Side-chain requirements for an antibody Fv against an Lrp/AsnC family regulator

A protein surface that mixes exposed glutamates with small nonpolar patches poses a double problem: a binder must cover the nonpolar atoms while compensating the charged and polar groups it removes from water. The site examined here, on an Lrp/AsnC family transcriptional regulator from the Rhizobium/Agrobacterium group, was of this kind and consisted mostly of loops and the amino terminus. Binding was never measured, and all structures and effects described came from computational prediction.

Target sequence: MKPIFVQLRCAPGKTYEVADAIYKTELVSELYSTSGDWDLLLKIYLPEGEEIGKFVNEKIASIAGIERSLTTLTFTAF

Starting Fv: VH: QVQLKQSDAELVKPGASVKISCKASGYLAKVQVSHWVKQKPEQGLDWIGYIIVSNGFTKYNEKFKDKVTLTADKSSSTASMHLNSLTSEDSAVYFCKREIEELEYWGQGTTLTVSS VL: DILMTQSHKFMSTSVGDRVSITCKASQDIGDELAWYQQKPGRSPKVLIYSASNRYTGVPDRFTGSGSGTDFTLTISNVQSEDLTDYFCQQDYNNPLTFGVGTKLELK

Backbone model:
């Protein structure tokens, strides 16, 4: 599996609630709070054959309290 | 480093059900995806579906959705495939493939023979 | 479903030769293709992922090439242990699908 990274912007006061919901999905290998324009950073290994946009929207972006998401694909690990 | 052990070969009668298991051991990551593959003699491979071991989420090949149920036990890193209403067409070698991060591992295969 | 076609069921070669096994997808799959080796009575072993990347521990005589619909596995300096079956598999879309295989045998 190749990893993808998802950055989330949460509604004011909702970051811990969203992080808890993300953790409870058990889909995410790493979860961090971050500074700057984004509140959370997720590392996800996507099952082979899955469409990335659909998977992220159905399993992650659907969680209450998320205002924006940005998905970053990976191609090569150095 | 990581090893997959599948359950032993099965000889069963038509109409029965069977469970084939696949246990991962060694240096494991939290998120594991277990795929299942059917191989009949002198035929190609058929993908059955997958289960995410950590949370039980499944995806099935449409042609197997009424034949197969996938389950997982997170604490033992064991994925299981349940085959119902067996016929001679279900006689095959069944493999599990476990995706753990960037790597993949294969079980030794389980031979299922359905004979009257 | 994406059909994976290996046009030669059998190919003959000699130890030390160079051989190329082909695989064609029924639609553009980018580089989402793997090559497997399988010996009789054994489980598949991944050789190449993402069309051209050699899997860990695979000898560098195995080379994958191609993208889109046409893919090739090339074995340089064929060894006796290489005389076995080879499959391609697409991982672009569900259901995942396999070629029927090419058996490499001694000339």
């Amino acid at each position: 599996m190749k990893p993808i990274f998802v950055q989330l912007r949460c509604a004011p006061g909702k970051t811990y609630e969203v992080a808890d919901a993300i953790y409870k999905t058990e889909l995410v290998s790493e979860l961090y709070s971050t500074s700057g324009d984004w509140d959370l950073l997720l590392k996800i290994y996507l099952p082979e054959g899955e469409e990335i946009g659909k998977f992220v929207n159905e399993k992650i972006a659907s969680i209450a309290g998320i205002e924006r998401s940005l998905t970053t694909l990976t191609f090569t690990a150095f | 480093q990581v090893q997959l052990k599948q359950s032993d070969a099965e000889l069963v009668k038509p109409g029965a059900s069977v469970k084939i298991s696949c246990k991962a051991s060694g240096y494991l990551a939290k998120v594991q995806v277990s795929h299942w593959v059917k191989q009949k003699p002198e035929q190609g491979l058929d993908w059955i579906g997958y289960i995410i071991v950590s949370n039980g989420f499944t995806k099935y090949n449409e042609k197997f959705k009424d034949k197969v149920t996938l389950t997982a036990d997170k604490s033992s890193s064991t994925a299981s495939m349940h085959l119902n209403s067996l016929t001679s067409e279900d006689s095959a070698v069944y493999f599990c493939k476990r995706e753990i991060e960037e790597l993949e591992y294969w079980g030794q295969g389980t031979t299922l023979t359905v004979s009257s | 479903d994406i059909l994976m076609t290996q046009s030669h069921k059998f190919m003959s070669t000699s130890v030390g030769d160079r051989v190329s096994i082909t695989c064609k997808a029924s639609q553009d799959i980018g580089d989402e293709l793997a090559w497997y080796q399988q010996k009789p009575g054994r489980s598949p072993k991944v050789l190449i992922y993402s069309a051209s990347n050699r899997y860990t521990g695979v000898p560098d005589r195995f080379t994958g090439s191609g993208s889109g619909t046409d893919f090739t596995l090339t074995i340089s300096n064929v060894q006796s242990e290489d005389l076995t079956d080879y499959f391609c598999q697409q991982d672009y879309n569900n259901p995942l699908t396999f070629g029927v295989g090419t058996k490499l045998e001694l000339k």

Residues were numbered sequentially along each chain, without an antibody numbering scheme. Each variant was built from and compared with the reference, the best design up to that point.

1. The heavy-chain mutation E99F replaced a CDR-H3 glutamate that lay against target Met1 and Glu48, close to the latter's negative charge. Bearing this substitution, the Fv was predicted to bind far less strongly, and the reference stood. No reliable placement on the target emerged, so the contacts offered no explanation, although the ring may have been too bulky.

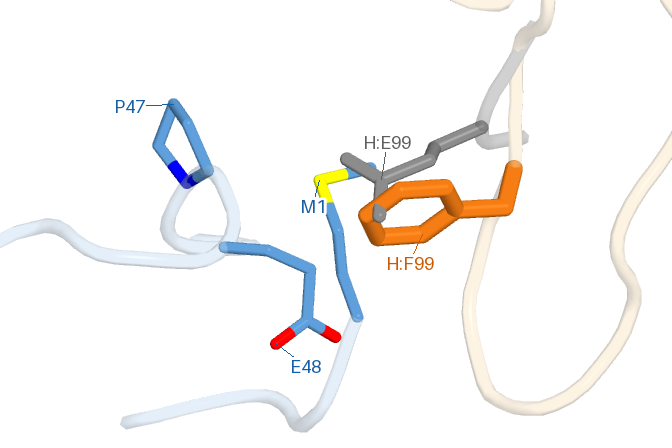
Heavy-chain E99F is overlaid on the earlier pose, with the old side chain gray, the new one orange and target Met1, Pro47 and Glu48 blue. In every panel, a dashed line is a polar contact in that particular model; the description keeps to bonds found in a majority of the models.

2. Light-chain N93I altered a CDR-L3 asparagine that only grazed target Gly49. Introducing it produced essentially no shift in predicted binding, and it was not retained. Isoleucine was equally peripheral, although neighbouring light-chain Asn94 gained a main-chain hydrogen bond with Gly49. Side-chain polarity probably mattered little at this edge.

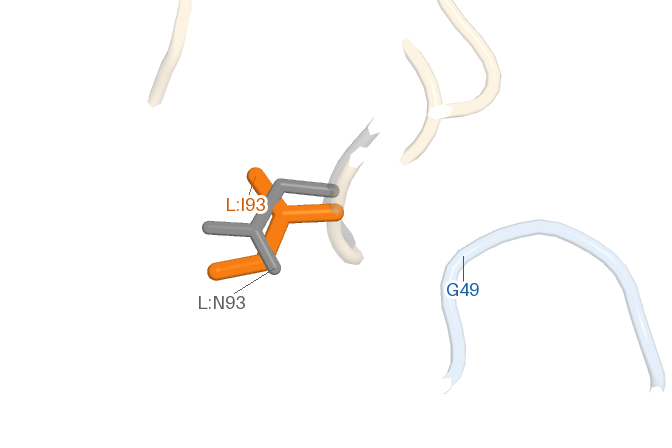
Light-chain N93I is shown beside target Gly49.

3. Heavy-chain E99R reversed the charge of the glutamate touching target Met1 and Glu48. Its effect on computed binding was strongly negative, and it was discarded. The complex could not be modelled with confidence. Arginine might in principle have paired with Glu48, so the result suggested, as with phenylalanine, that a large side chain fitted poorly.

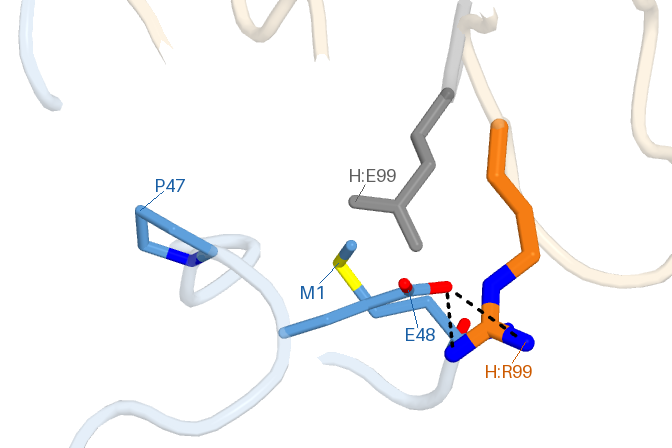
Heavy-chain E99R is shown with target Met1, Pro47 and Glu48.

4. Light-chain S50R lengthened a CDR-L2 residue that scarcely reached target Lys2. With this substitution, the Fv bound with about the same predicted strength, leaving the reference unchanged. The arginine hydrogen-bonded to the backbone of target Phe75, and heavy-chain Glu99 to that of target Met1. However, the new positive charge lay near Lys2, and repulsion may have cancelled these gains.

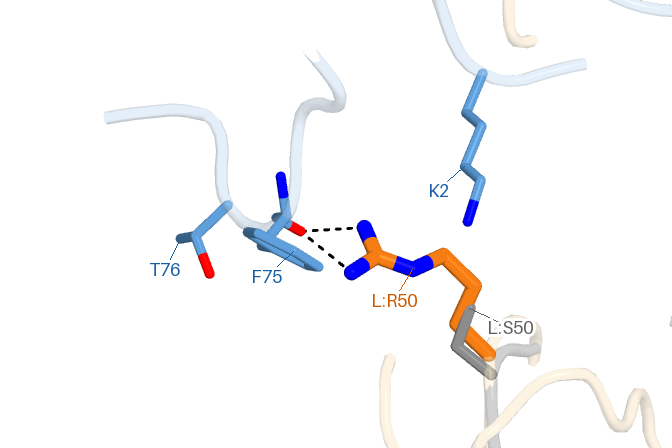
Light-chain S50R is shown with target Lys2, Phe75 and Thr76.

5. Heavy-chain E99D shortened the acid contacting target Met1 and Glu48 by one methylene. Introducing it improved predicted binding, and this variant became the reference. Aspartate still touched Met1 and remained near the charge of Glu48 but no longer pressed against that residue, while heavy-chain Val31 gained contact with target Ser29. Since charge was conserved, relief of crowding was the likely cause.

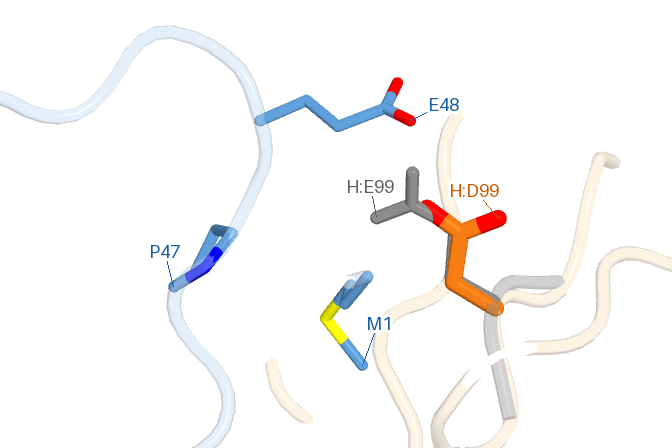
Heavy-chain E99D is shown with target Met1, Pro47 and Glu48.

6. Heavy-chain K30M removed the charge of a CDR-H1 lysine resting against target Glu26. The predicted effect on binding was severely negative, and lysine was kept. No dependable pose was obtained to show why, but a positive charge plausibly helped the loop approach this acidic residue.

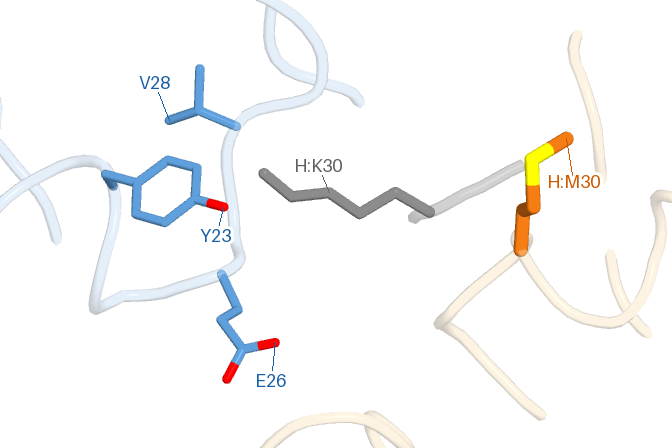
Heavy-chain K30M is overlaid on the earlier pose near target Tyr23, Glu26 and Val28.

7. Light-chain D91T replaced a CDR-L3 aspartate that lay against the like-charged target Glu48 and shared a main-chain hydrogen bond with target Gly49. Bearing threonine, the Fv was predicted to bind more strongly, and the mutation joined heavy-chain E99D in the reference. Both the packing and the hydrogen bond survived, so the gain probably came from removing repulsion with a neutral residue of similar size.

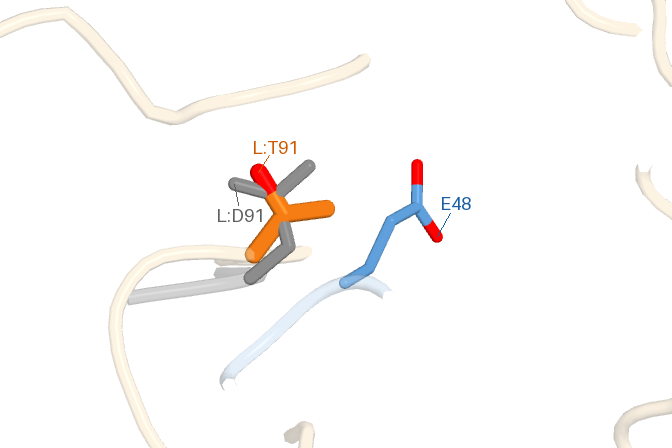
Light-chain D91T is shown beside target Glu48.

8. Heavy-chain E101M changed a CDR-H3 glutamate that leaned on target Tyr45 and bonded, backbone to backbone, with target Met1. Introducing it brought a steep decline in computed binding, and it was dropped. The binding mode became uncertain, leaving the cause unresolved, though the position may have needed a polar group.

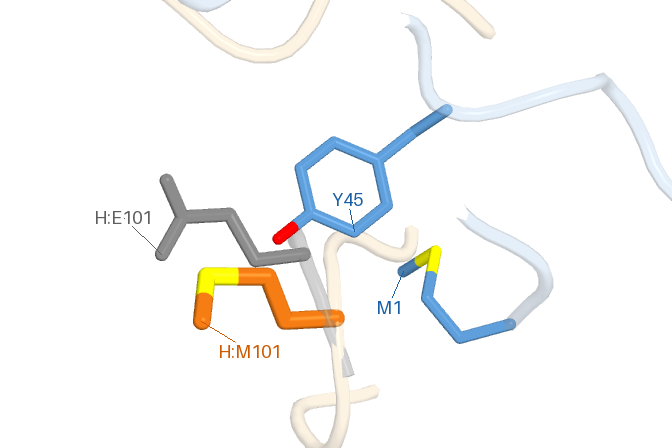
Heavy-chain E101M is shown with target Met1 and Tyr45.

9. Heavy-chain Y50L/D99N was combined with light-chain N94Q. The CDR-H2 tyrosine had covered target Pro47 and Glu50, the aspartate had touched target Met1 near Glu48, and the asparagine had held target Gly49. Both tyrosine and asparagine had also hydrogen-bonded to Glu50. The joint effect on predicted binding was strongly negative, and none was retained. Without a credible complex, the loss could not be assigned to any one mutation.

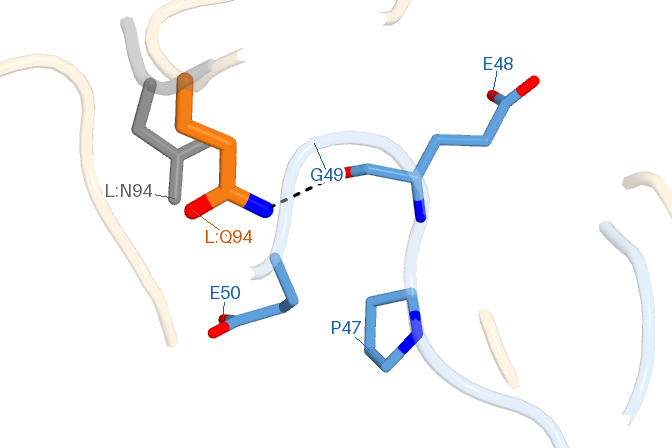
Light-chain N94Q is shown with target Pro47, Glu48, Gly49 and Glu50.

10. Heavy-chain L103H altered a CDR-H3 leucine that had no persistent contact with the target. Carrying histidine, the Fv bound with roughly unchanged computed strength, and the reference stood. The new side chain did not engage the target either, which probably explained the tolerance.

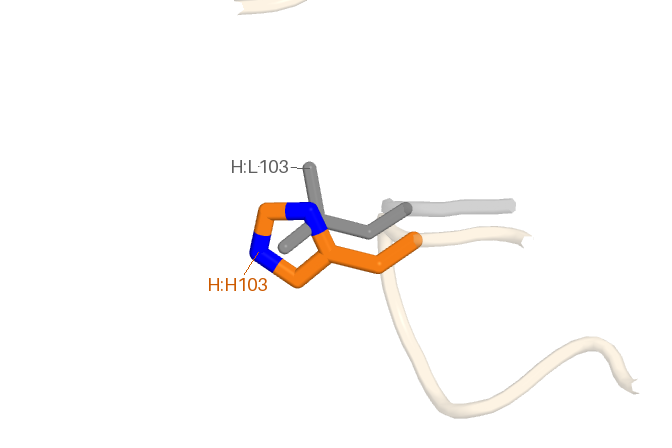
Heavy-chain L103H is shown with no target residue near enough to draw.

11. Heavy-chain L28I/S54N was combined with light-chain N94L. The leucine had made no steady contact, the serine had hydrogen-bonded to the backbone of target Glu26, and the asparagine had bonded to target Gly49 and Glu50. Introducing all three improved predicted binding, and they entered the reference together. Heavy-chain Ile28 stayed out of the interface, heavy-chain Asn54 rested on Glu26, and light-chain Leu94 kept the Gly49 contacts without the bond to Glu50. Light-chain Asp31 gained a salt bridge with target Lys2, while heavy-chain Ile52 left target Pro47. The new contacts may have outweighed those lost, but no single mutation could be credited.

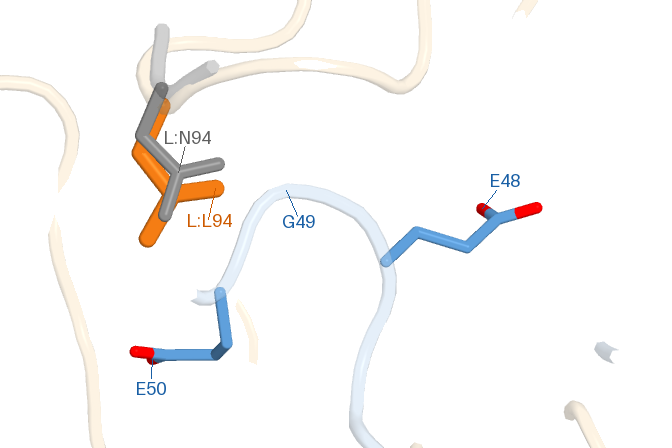
Light-chain N94L is shown with target Glu48, Gly49 and Glu50.

12. Heavy-chain Y50L/D99M and light-chain L96S changed residues that contacted, respectively, target Pro47 and Glu50, target Met1, and target Glu48. Their effect on modelled binding was sharply negative, and they were discarded. Heavy-chain Leu50 reached only Pro47, heavy-chain Met99 still touched Met1, and light-chain Ser96 lost contact. Heavy-chain Lys97 also lost its salt bridge to Glu48. New packing elsewhere, including heavy-chain Phe57 against target Phe55, apparently could not make up for the contacts lost along the acidic loop.

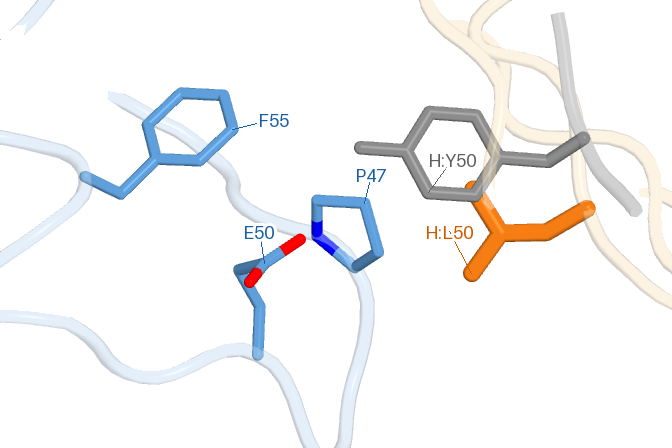
Heavy-chain Y50L is shown with target Pro47, Glu50 and Phe55.

13. Heavy-chain Y50M replaced only the tyrosine that covered target Pro47 and Glu50 and hydrogen-bonded to the latter. Introducing it led to a decline in predicted binding, so tyrosine stayed. Methionine touched both residues but lacked the hydrogen bond, and the salt bridge from heavy-chain Lys59 to Glu50 was among the other losses. Although light-chain Glu32 gained a bridge to target Lys2, the result suggested that the phenolic hydroxyl helped position Glu50.

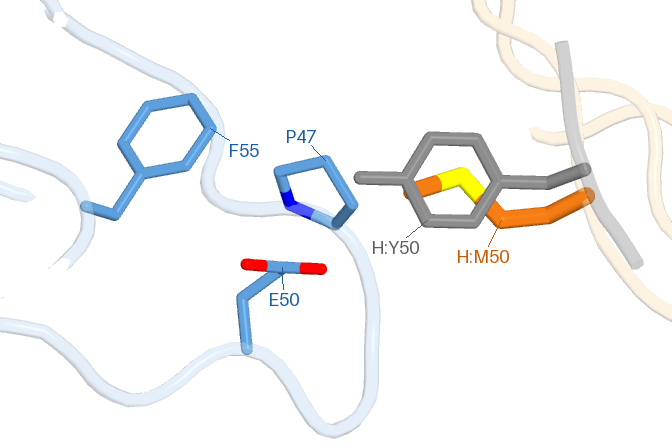
Heavy-chain Y50M is shown with target Pro47, Glu50 and Phe55.

14. Heavy-chain N54S/D99E/E101R restored two starting residues and reversed a charge. The asparagine had touched target Glu26, the aspartate target Met1, and the glutamate target Tyr45, with a hydrogen bond to target Ser29. The computed effect on binding was negative, and the reference was kept. The serine regained its bond to the Glu26 backbone, and the restored glutamate again pressed on target Glu48, also bonding to its backbone. The arginine exchanged the Ser29 bond for a salt bridge with target Glu30 but approached target Lys43. These like-charge encounters may have dominated, consistent with the earlier preference for aspartate at heavy-chain position 99.

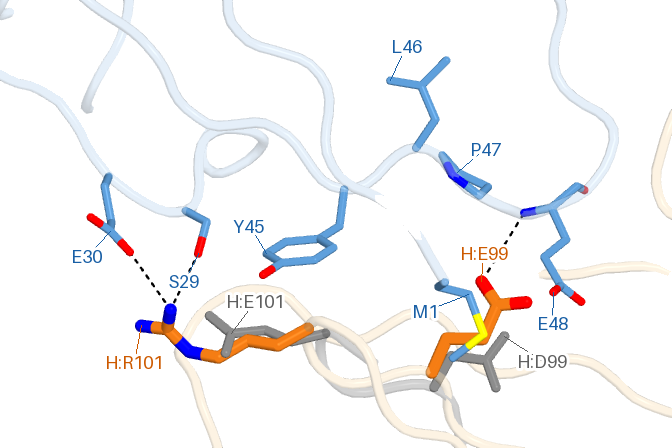
Heavy-chain D99E/E101R is shown with target residues including Met1, Ser29, Glu30, Tyr45 and Glu48.

15. Heavy-chain Y50A removed the ring lying over target Pro47 and Glu50. Bearing alanine, the Fv was expected to bind far less strongly, and the mutation was rejected. The position lost steady contact altogether, heavy-chain Asn54 left target Glu26, and light-chain Leu94 lost its bond to target Gly49. The larger penalty than with methionine implied that bulk mattered as well as the hydroxyl.

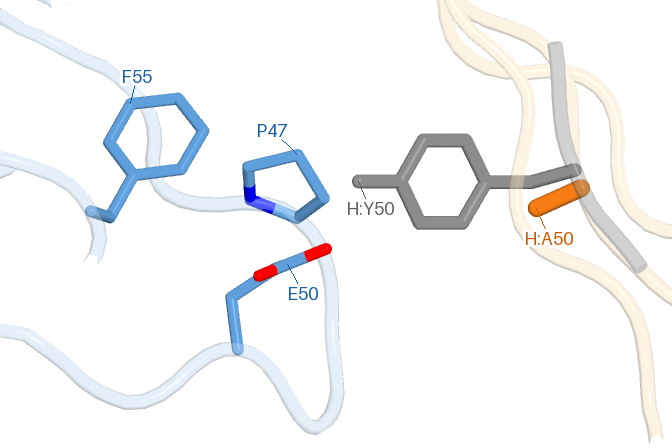
Heavy-chain Y50A is shown with target Pro47, Glu50 and Phe55.

16. Heavy-chain E102Y replaced a CDR-H3 glutamate hydrogen-bonded to target Tyr45. Introducing it weakened predicted binding, and it was not carried forward. The new ring merely brushed target Met1 and Tyr45, so a well-placed hydrogen bond had probably been traded for very little packing.

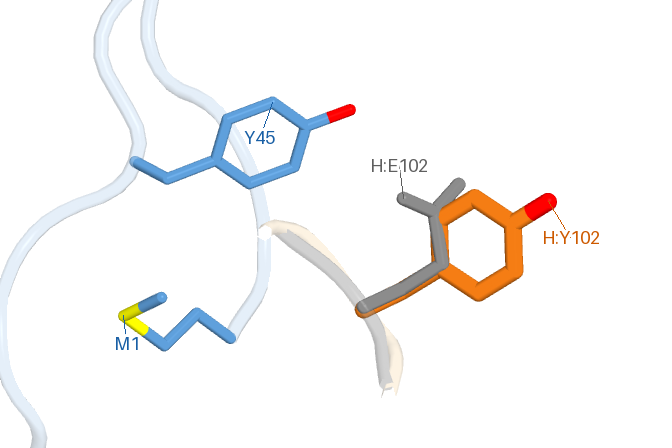
Heavy-chain E102Y is shown with target Met1 and Tyr45.

17. Heavy-chain N55Y replaced a CDR-H2 asparagine hydrogen-bonded to the backbone of target Thr25. Its predicted effect on binding was strongly negative, and the reference stood. Tyrosine settled against target Leu27 instead, and light-chain Leu94 lost its bond to target Gly49. Added contacts from heavy-chain Ile52 and light-chain Glu32 did not compensate, suggesting that the small amide had helped seat the Fv.

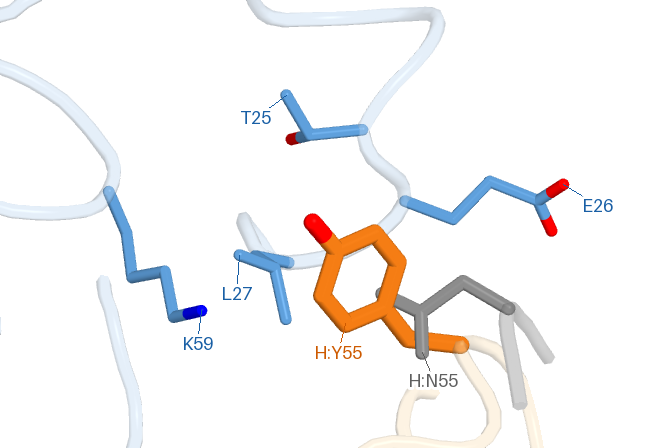
Heavy-chain N55Y is shown with target Thr25, Glu26, Leu27 and Lys59.

The best design overall was variant 11, carrying heavy-chain L28I/S54N/E99D and light-chain D91T/N94L. It was predicted to bind far better than the starting Fv, and its interface was modelled with confidence.

Final Fv: VH: QVQLKQSDAELVKPGASVKISCKASGYIAKVQVSHWVKQKPEQGLDWIGYIIVNNGFTKYNEKFKDKVTLTADKSSSTASMHLNSLTSEDSAVYFCKRDIEELEYWGQGTTLTVSS VL: DILMTQSHKFMSTSVGDRVSITCKASQDIGDELAWYQQKPGRSPKVLIYSASNRYTGVPDRFTGSGSGTDFTLTISNVQSEDLTDYFCQQTYNLPLTFGVGTKLELK

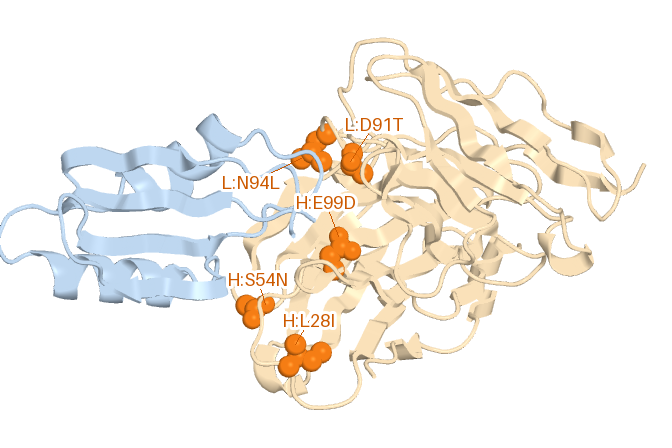
The final complex is shown with the target pale blue, the binder pale orange and the side chains that differ from the start as orange spheres.

The predictions favoured a binder fitted closely around the target loop from Pro47 to Glu50. Heavy-chain position 50 did best with tyrosine, which supplied both a ring and a hydrogen-bond donor, heavy-chain position 99 with the short aspartate, and light-chain position 91 with neutral threonine. Heavy-chain Lys59 and Lys97 paired with the loop's glutamates, while light-chain Leu94 and Leu96 lay along it, although their separate contributions were not tested.

Around target Thr25 and Glu26, the predictions favoured the charge of heavy-chain Lys30 and the compact amide of heavy-chain Asn55, with heavy-chain Lys74 adding a salt bridge. Near target Ser29 and Tyr45, they favoured keeping the hydrogen-bonding heavy-chain Glu101 and Glu102. They disfavoured bulk at heavy-chain position 99, acids pressed against target Glu48, and aromatic replacements for these hydrogen-bonding residues at heavy-chain positions 55 and 102.